The target is a PD(D/E)XK endonuclease domain-containing protein from Oscillospiraceae, or possibly one domain of it: MHSSYFVLKNKEGKQAEQIVKDYLTGRGYTVQDVSEEQDNYQNDIDFIVQKDGRTSKIEVKLDTRLAKTQNIAFEDAFYLKDKETGQTETREGYYHYSQCDFLIFVSPADNSLYMVHFRKLKENEISLENCFKFVKFYSYTDRCQKRMRIVPVSTLKEKGLLSVFSYQ

The starting binder was a nanobody (VHH): QWQLVESGGGLVQAGGSLRLSCTASGFTISGTDLGWYRQTAGNEREWVAFILGNGITLYADSVKGRFTISRDNAKNTVYLQMNSLKPEDTAVYYCAAWRWEIFELTIYWGQGTPVTVSS

Folding the sequences together gives this model.
Amino acid sequence: MHSSYFVLKNKEGKQAEQIVKDYLTGRGYTVQDVSEEQDNYQNDIDFIVQKDGRTSKIEVKLDTRLAKTQNIAFEDAFYLKDKETGQTETREGYYHYSQCDFLIFVSPADNSLYMVHFRKLKENEISLENCFKFVKFYSYTDRCQKRMRIVPVSTLKEKGLLSVFSYQ
Amino acid sequence: QWQLVESGGGLVQAGGSLRLSCTASGFTISGTDLGWYRQTAGNEREWVAFILGNGITLYADSVKGRFTISRDNAKNTVYLQMNSLKPEDTAVYYCAAWRWEIFELTIYWGQGTPVTVSS
Repeated sequence: MHSSYFVLKNKEGKQAEQIVKDYLTGRGYTVQDVSEEQDNYQNDIDFIVQKDGRTSKIEVKLDTRLAKTQNIAFEDAFYLKDKETGQTETREGYYHYSQCDFLIFVSPADNSLYMVHFRKLKENEISLENCFKFVKFYSYTDRCQKRMRIVPVSTLKEKGLLSVFSYQ
Repeated sequence: QWQLVESGGGLVQAGGSLRLSCTASGFTISGTDLGWYRQTAGNEREWVAFILGNGITLYADSVKGRFTISRDNAKNTVYLQMNSLKPEDTAVYYCAAWRWEIFELTIYWGQGTPVTVSS
């Protein structure tokens, strides 16, 4: 059951990437798929896009709850528990290490792309610090807790860091 | 060239209603994020409402339940229906549109339409 869930999420993640690739290609961008390149696992870049001599790094995330919650949720941290020692190791979520310029959330429930200007968000992170909320939940294995960093769509929109587009 | 033109402002008694219009030219409002802001003298512009490109509407807490943002794609026009108006709603109301390019976001503003709510 838990295994099936992760397999479905992996397949849905690739479908989300294809949606973004088709959308950007249809808007006249040159899109290079780099999602299978293995320079570094912490480098989660999916696409290199180009237009008018400019280059941008795109990371794609699937979010099935975004349409309902109207919150952007970033992976902030993971807490991994060692069965033998009982000690917890902390690892950073992609919010802290991603090198993307834009983080695109695919929202299938409303057929929408929520495009976050991630580089600009990080440059202005201090001014946004009081706007984040944090939520923890367990992975399906019960040995990994994931901390999510959450901010309202309206907050990012107000600050010029987000736009929403319909796909199809 | 993207342009926004507001209309419908004026003087209204407290408890009354007013509908603002914002007609766009140079682009199609379908699939575009649009919104209303308002501004009183000596203060920064205050967000009022958004209608996102996917049709979702969002409201500031101060206007929830009283104001409704909507659009008519055929007329390329966004509306703000303002009900149960209070003197605190007195402001110049601005329409805004977000032009998003991967490398640049530009916000286009209308000229503003004044609304005065009298006691």

The site had two neighboring parts. The binder's CDR1, CDR2 and framework gathered around a target helix bearing Ser154, Lys157 and Glu158, and nearby strand residues such as Val164. CDR3 reached across a largely hydrophobic sheet surface, including target Phe102, Met115 and Phe165, to the target's loop residue Tyr29. Numbering is sequential along each chain and follows no antibody scheme.

All structures and effects on binding were computed, not measured.

## Candidate 1: I102G

With I102G in CDR3, computed binding went up sharply from the starting design. Binder Ile102 had rested against target Tyr29, Val49, Ile58 and Phe102. Glycine kept only the backbone hydrogen bond to Tyr29, but its neighbors adjusted: binder Trp100 gained a hydrogen bond to target Ser163, and binder Phe103 traded target Thr55 for Phe102. Removing the side chain may have let the loop settle better. This became the current lead.

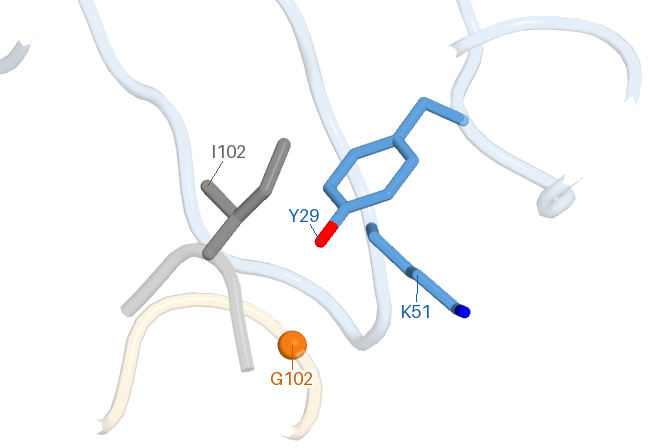
I102G near target Tyr29 and Lys51 (blue), with the old binder laid onto the new pose, the old residue gray and the new one orange. Each close-up shows one of several predicted models, with close polar atoms joined by dashes; the text follows the consensus of the predictions, so the two can differ.

## Candidate 2: W100Y

W100Y made a much poorer predicted binder than the current lead. In CDR3, Trp100 had touched target Phe102, Met115, His117 and Phe165 and hydrogen-bonded to Ser163. The tyrosine variant could not be placed reliably; its smaller ring may have covered this greasy patch inadequately.

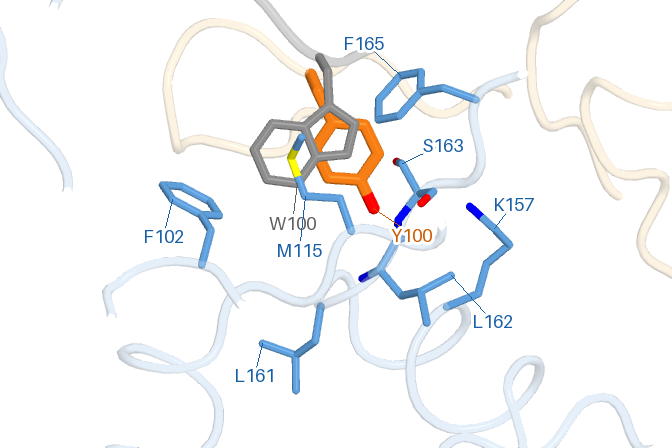
W100Y overlaid on the earlier pose, near target Phe102, Met115, Ser163 and Phe165.

## Candidate 3: L58F

The calculation strongly disfavored L58F in CDR2. Leu58 had lain against target Gln70 and Ser154. No dependable pose emerged with phenylalanine, whose rigid ring was perhaps too bulky beside the helix.

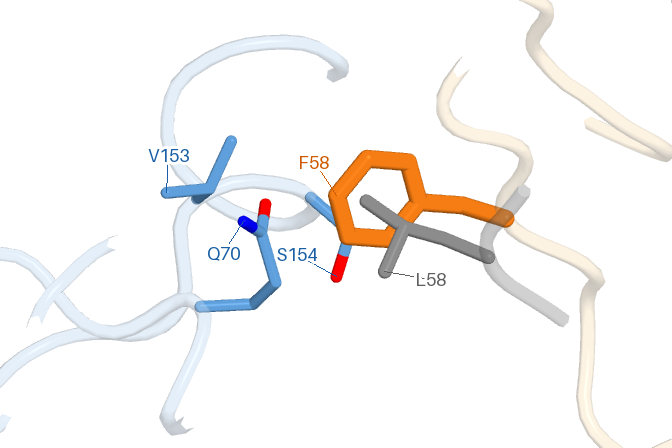
L58F with target Gln70, Val153 and Ser154.

## Candidate 4: D33S

D33S in CDR1 scored far below the current lead. Asp33 had formed a salt bridge with target Lys157 and a hydrogen bond to the backbone of target Val164. Serine is shorter and uncharged, so losing the charge pair was a likely cause, though the variant's pose was uncertain.

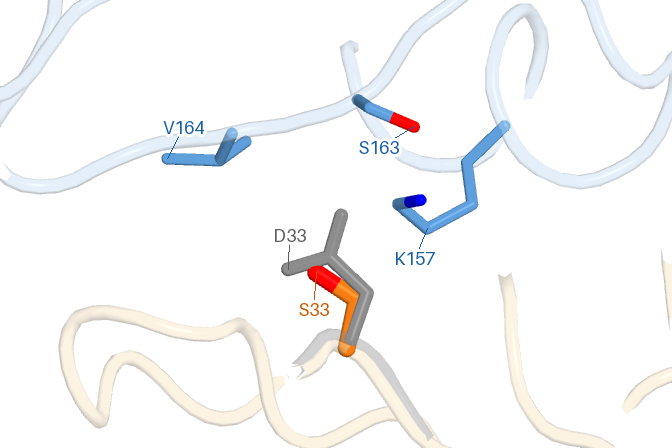
D33S overlaid on the earlier pose, beside target Lys157, Ser163 and Val164.

## Candidate 5: G102M

The modelled interaction got weaker with G102M. Methionine added CDR3 packing against target Tyr29 and Phe102 but gave up glycine's backbone hydrogen bond to Tyr29. Binder Trp100 also lost its bond to target Ser163, and binder Phe103 left target Lys51. The added hydrophobic contact apparently did not repay disturbing the loop.

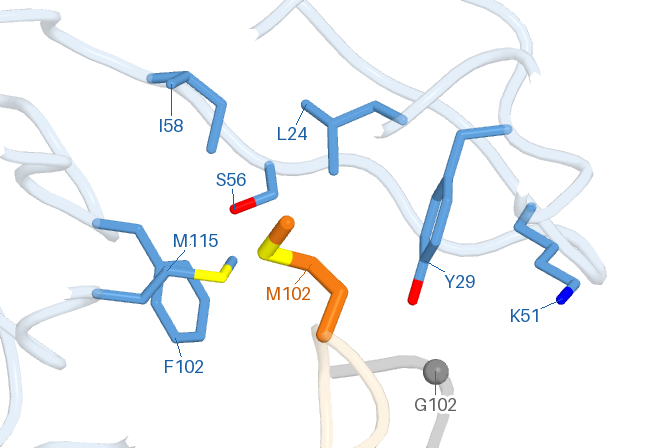
G102M among target residues including Tyr29, Lys51 and Phe102.

## Candidate 6: W98E

Computed binding fell steeply with W98E. This CDR3 tryptophan had leaned on target Lys157 and hydrogen-bonded to its backbone. Glutamate can pair with lysine in principle, yet no convincing complex resulted. The indole's broad face and hydrogen-bond donor probably mattered more than an extra charge.

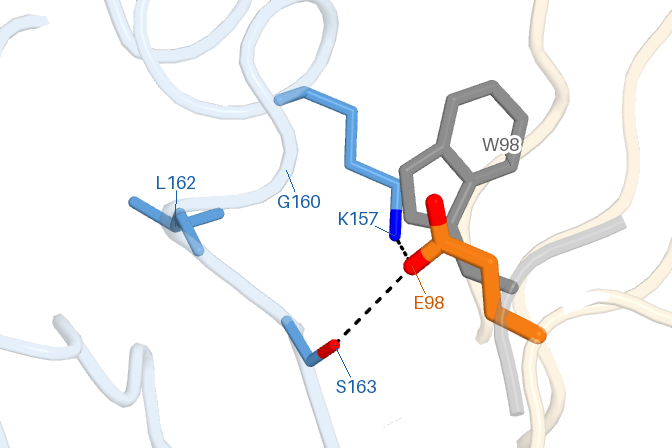
W98E with target Lys157, Gly160, Leu162 and Ser163.

## Candidate 7: F103Y

F103Y was heavily disfavored by the calculation. In CDR3, Phe103 had nestled among target Tyr29, Val49, Gln50, Lys51, Arg54, Ser56 and Phe102. Tyrosine adds only a hydroxyl, which may have lacked room or a polar partner, but the variant gave no reliable pose to check this against.

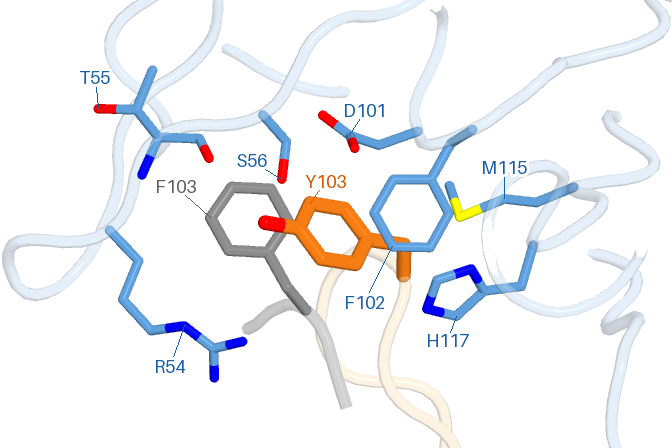
F103Y overlaid on the earlier pose, near target Arg54, Thr55, Ser56 and Phe102.

## Candidate 8: I56T

I56T in CDR2 gave a better predicted binder. Both residues touched target Gln70, and the smaller, polar threonine may have suited that polar neighbor better. Elsewhere, binder Trp100 lost its contacts with target His117 and Ser163, so the contacts alone did not explain the gain. The current lead became I102G+I56T.

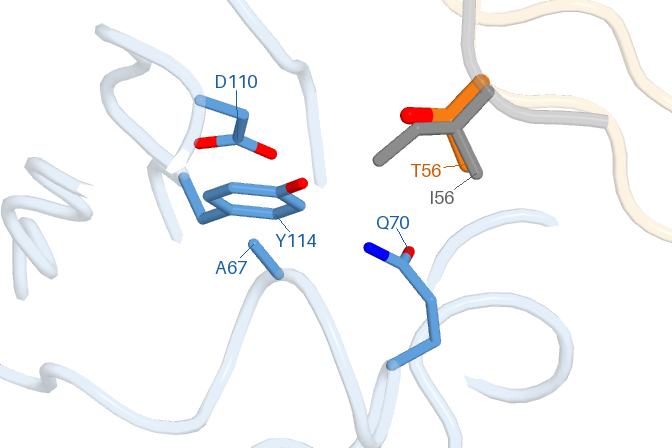
I56T with target Ala67, Gln70, Asp110 and Tyr114.

## Candidate 9: L52I

L52I greatly weakened the modelled interaction. Leu52 in CDR2 had fitted against target Lys157 and Val164, whereas the variant's placement was unresolved. Isoleucine has the same volume but branches nearer the backbone, suggesting that shape mattered beyond hydrophobicity.

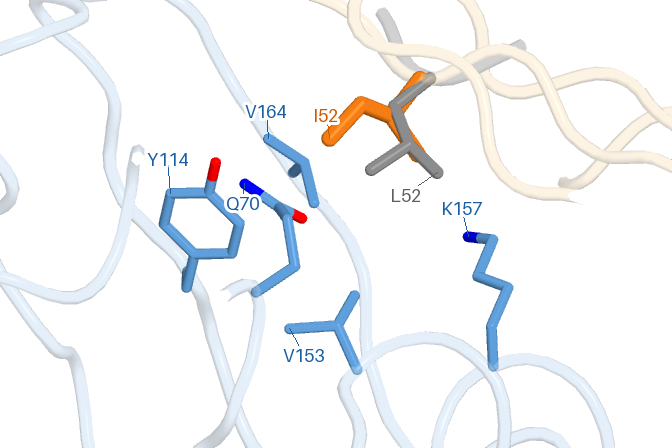
L52I overlaid on the earlier pose, near target Tyr114, Lys157 and Val164.

## Candidate 10: D33F

D33F produced a far poorer predicted binder. Phenylalanine could supply neither aspartate's salt bridge to target Lys157 nor its hydrogen bond to target Val164, and no trustworthy pose was found. Together with the serine result, this pointed to a need for the carboxylate in CDR1.

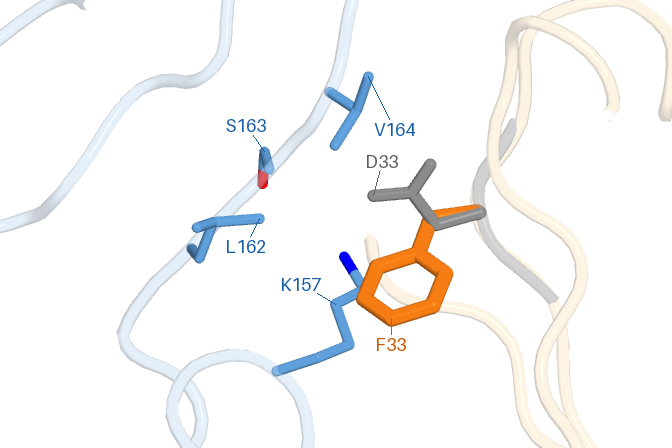
D33F overlaid on the earlier pose, beside target Lys157, Ser163 and Val164.

## Candidate 11: N54Y

With N54Y in CDR2, computed binding dropped a long way. Asn54 had hydrogen-bonded to target Asp110, Ser112 and Tyr114 while touching Val164. Tyrosine merely rested on target Ser166. A compact amide both donates and accepts hydrogen bonds, and the long aromatic side chain presumably could not fit that network.

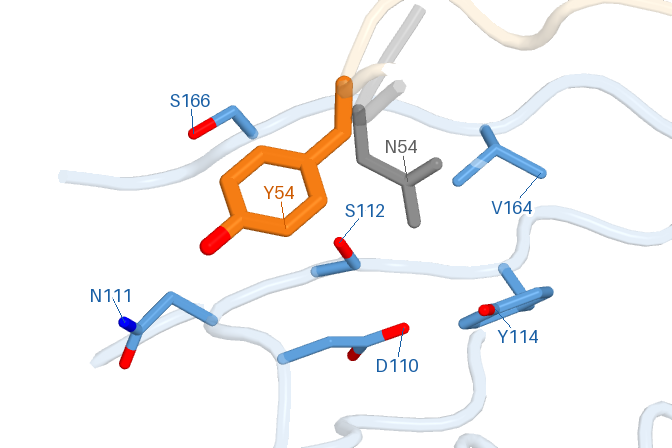
N54Y with target Asp110, Ser112, Tyr114, Val164 and Ser166.

## Candidate 12: W100Y

W100Y, now in a binder carrying Thr56, scored far below the current lead. Trp100's contacts had narrowed to target Met115 and Phe165, yet tyrosine again left the pose in doubt. A short contact list evidently need not mean a dispensable residue.

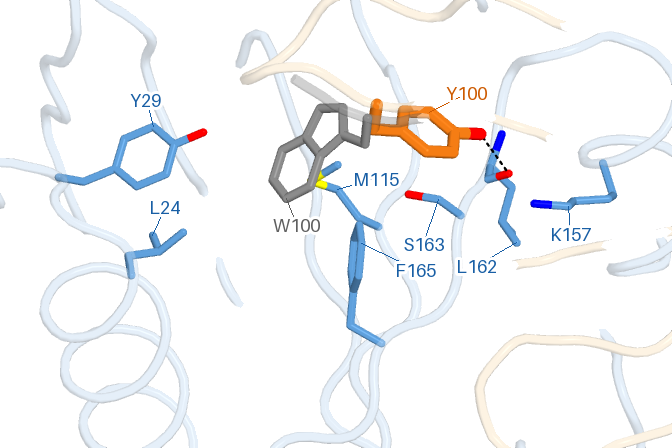
W100Y among target residues including Leu24, Met115 and Phe165.

## Candidate 13: W100N

The modelled interaction became much weaker with W100N. Asparagine hydrogen-bonded to target Ser163 and kept Phe165 but lost Met115. Binder Phe103 shifted from target Gln50 and Arg54 to Ile58 and Met115, and binder Asn54 lost target Val164. As with tyrosine, reduced hydrophobic surface was a plausible cause.

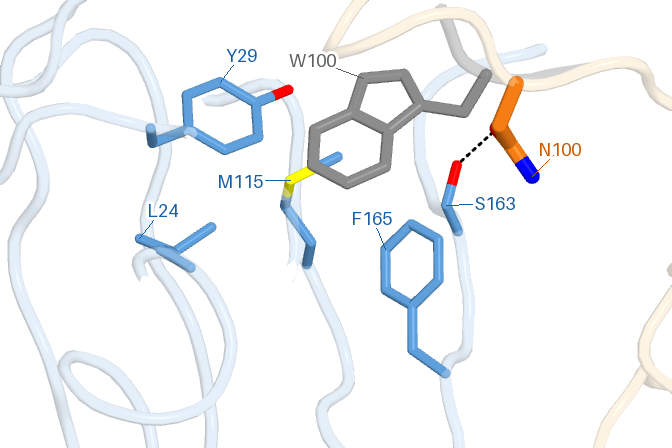
W100N with target Leu24, Tyr29, Met115, Ser163 and Phe165.

## Candidate 14: L58M

Computed binding went down with L58M. Methionine kept leucine's contacts with target Val153 and Ser154 but not Gln70, and binder Asn54 no longer touched target Val164. The penalty was milder than with phenylalanine, perhaps because a flexible chain adapts more easily to a space suited to leucine.

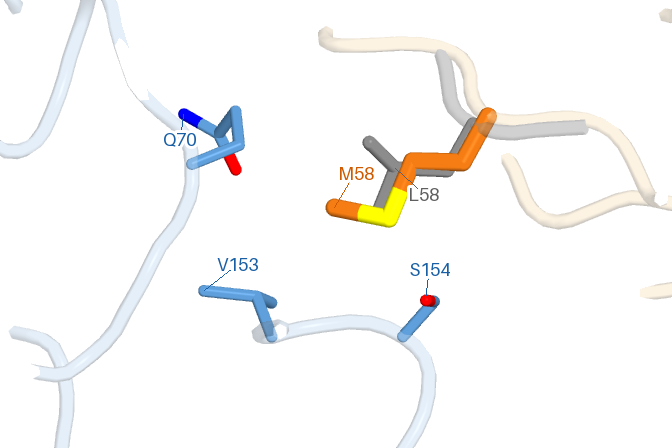
L58M beside target Gln70, Val153 and Ser154.

## Candidate 15: G102V

The calculation disfavored G102V. Valine only grazed target Tyr29, and glycine's backbone hydrogen bond was gone. Isoleucine had made that bond and still trailed glycine, so small size or backbone freedom seemed the better explanation for this position's preference.

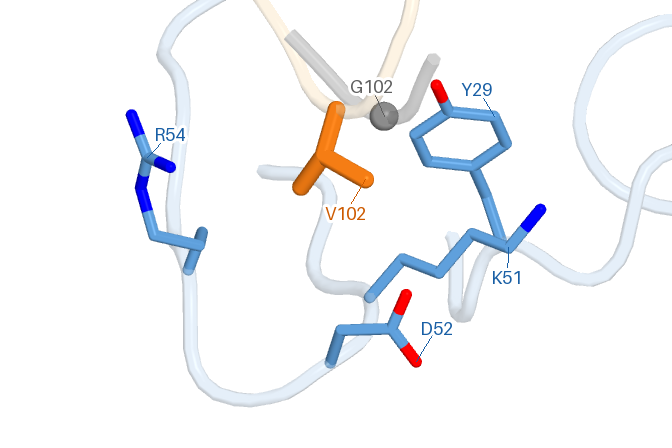
G102V with target Tyr29, Lys51, Asp52 and Arg54.

## Candidate 16: E101D

E101D in CDR3 scored above the current lead. Glu101 had made no lasting target contact, whereas aspartate formed a salt bridge with target Arg54 and a backbone hydrogen bond to Tyr29. Binder Asp33 also gained a hydrogen bond to target Ser163, and framework Tyr37 one to the backbone of target Glu158. The shorter side chain probably positioned the same charge better. The substitution was carried forward.

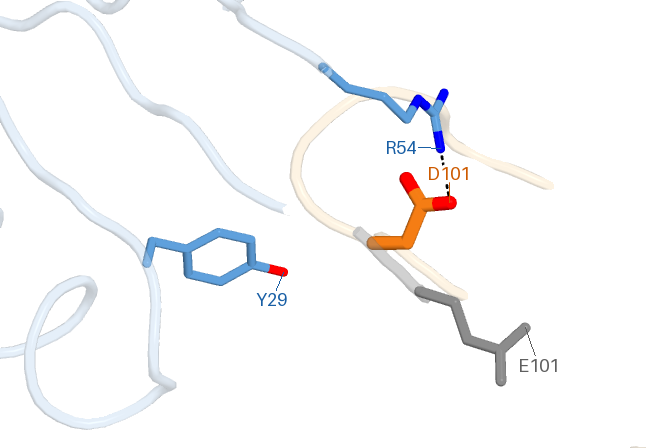
E101D beside target Tyr29 and Arg54.

## Candidate 17: E104Y

E104Y sent computed binding down sharply. In CDR3, Glu104 had only brushed target Arg54, Phe102, His117 and Arg119. Tyrosine settled against Arg54, while binder Ile107 lost target Gly160. These modest changes hardly explained so large a drop; removing a negative charge near the target's arginines may have contributed.

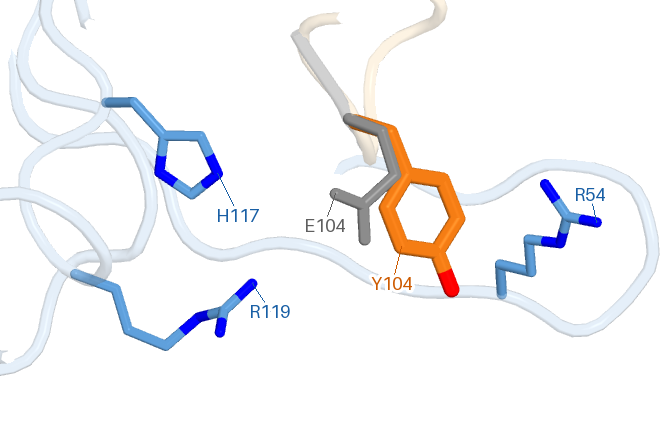
E104Y with target Arg54, His117 and Arg119.

## The final lead and the target's preferences

The best of the series was I56T+E101D+I102G, a far better predicted binder than the start, with a confidently modelled interface: QWQLVESGGGLVQAGGSLRLSCTASGFTISGTDLGWYRQTAGNEREWVAFILGNGTTLYADSVKGRFTISRDNAKNTVYLQMNSLKPEDTAVYYCAAWRWDGFELTIYWGQGTPVTVSS

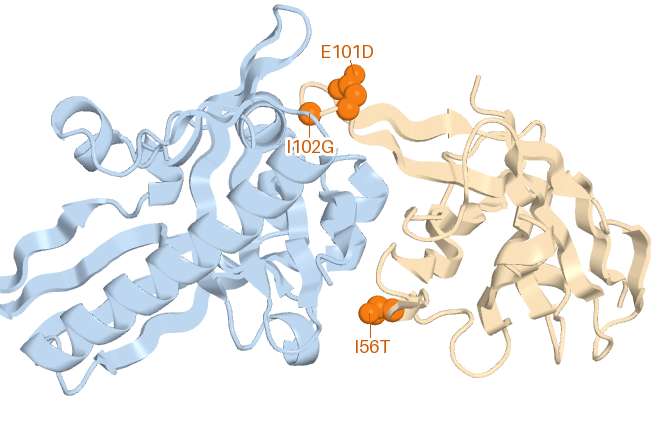
The whole final complex, with the target pale blue, the binder pale orange and the side chains that differ from the start as orange spheres.

Around target Lys157, the predictions favored a carboxylate at binder position 33, tryptophan at 98 and leucine at 52. Framework Trp47 and Phe50 lay against the same helix but were never varied. Elsewhere in CDR2, the calculation preferred a compact hydrogen-bonding amide at 54, threonine over isoleucine at 56, and leucine at 58.

On the target's sheet, the predictions favored the large hydrophobic rings of binder Trp100 and Phe103. Between them, they preferred a short acidic residue at 101 to pair with target Arg54 and glycine at 102, whose backbone met target Tyr29 and Ser56. Glutamate was favored over tyrosine at binder 104.

By these predictions, a binder should avoid a bulky side chain at 102, a smaller one at 100, loss of the acid at 33, and aromatic rings at 54, 58 or 104. Conservative substitutions also deserve caution, since L52I and F103Y each carried a large computed penalty.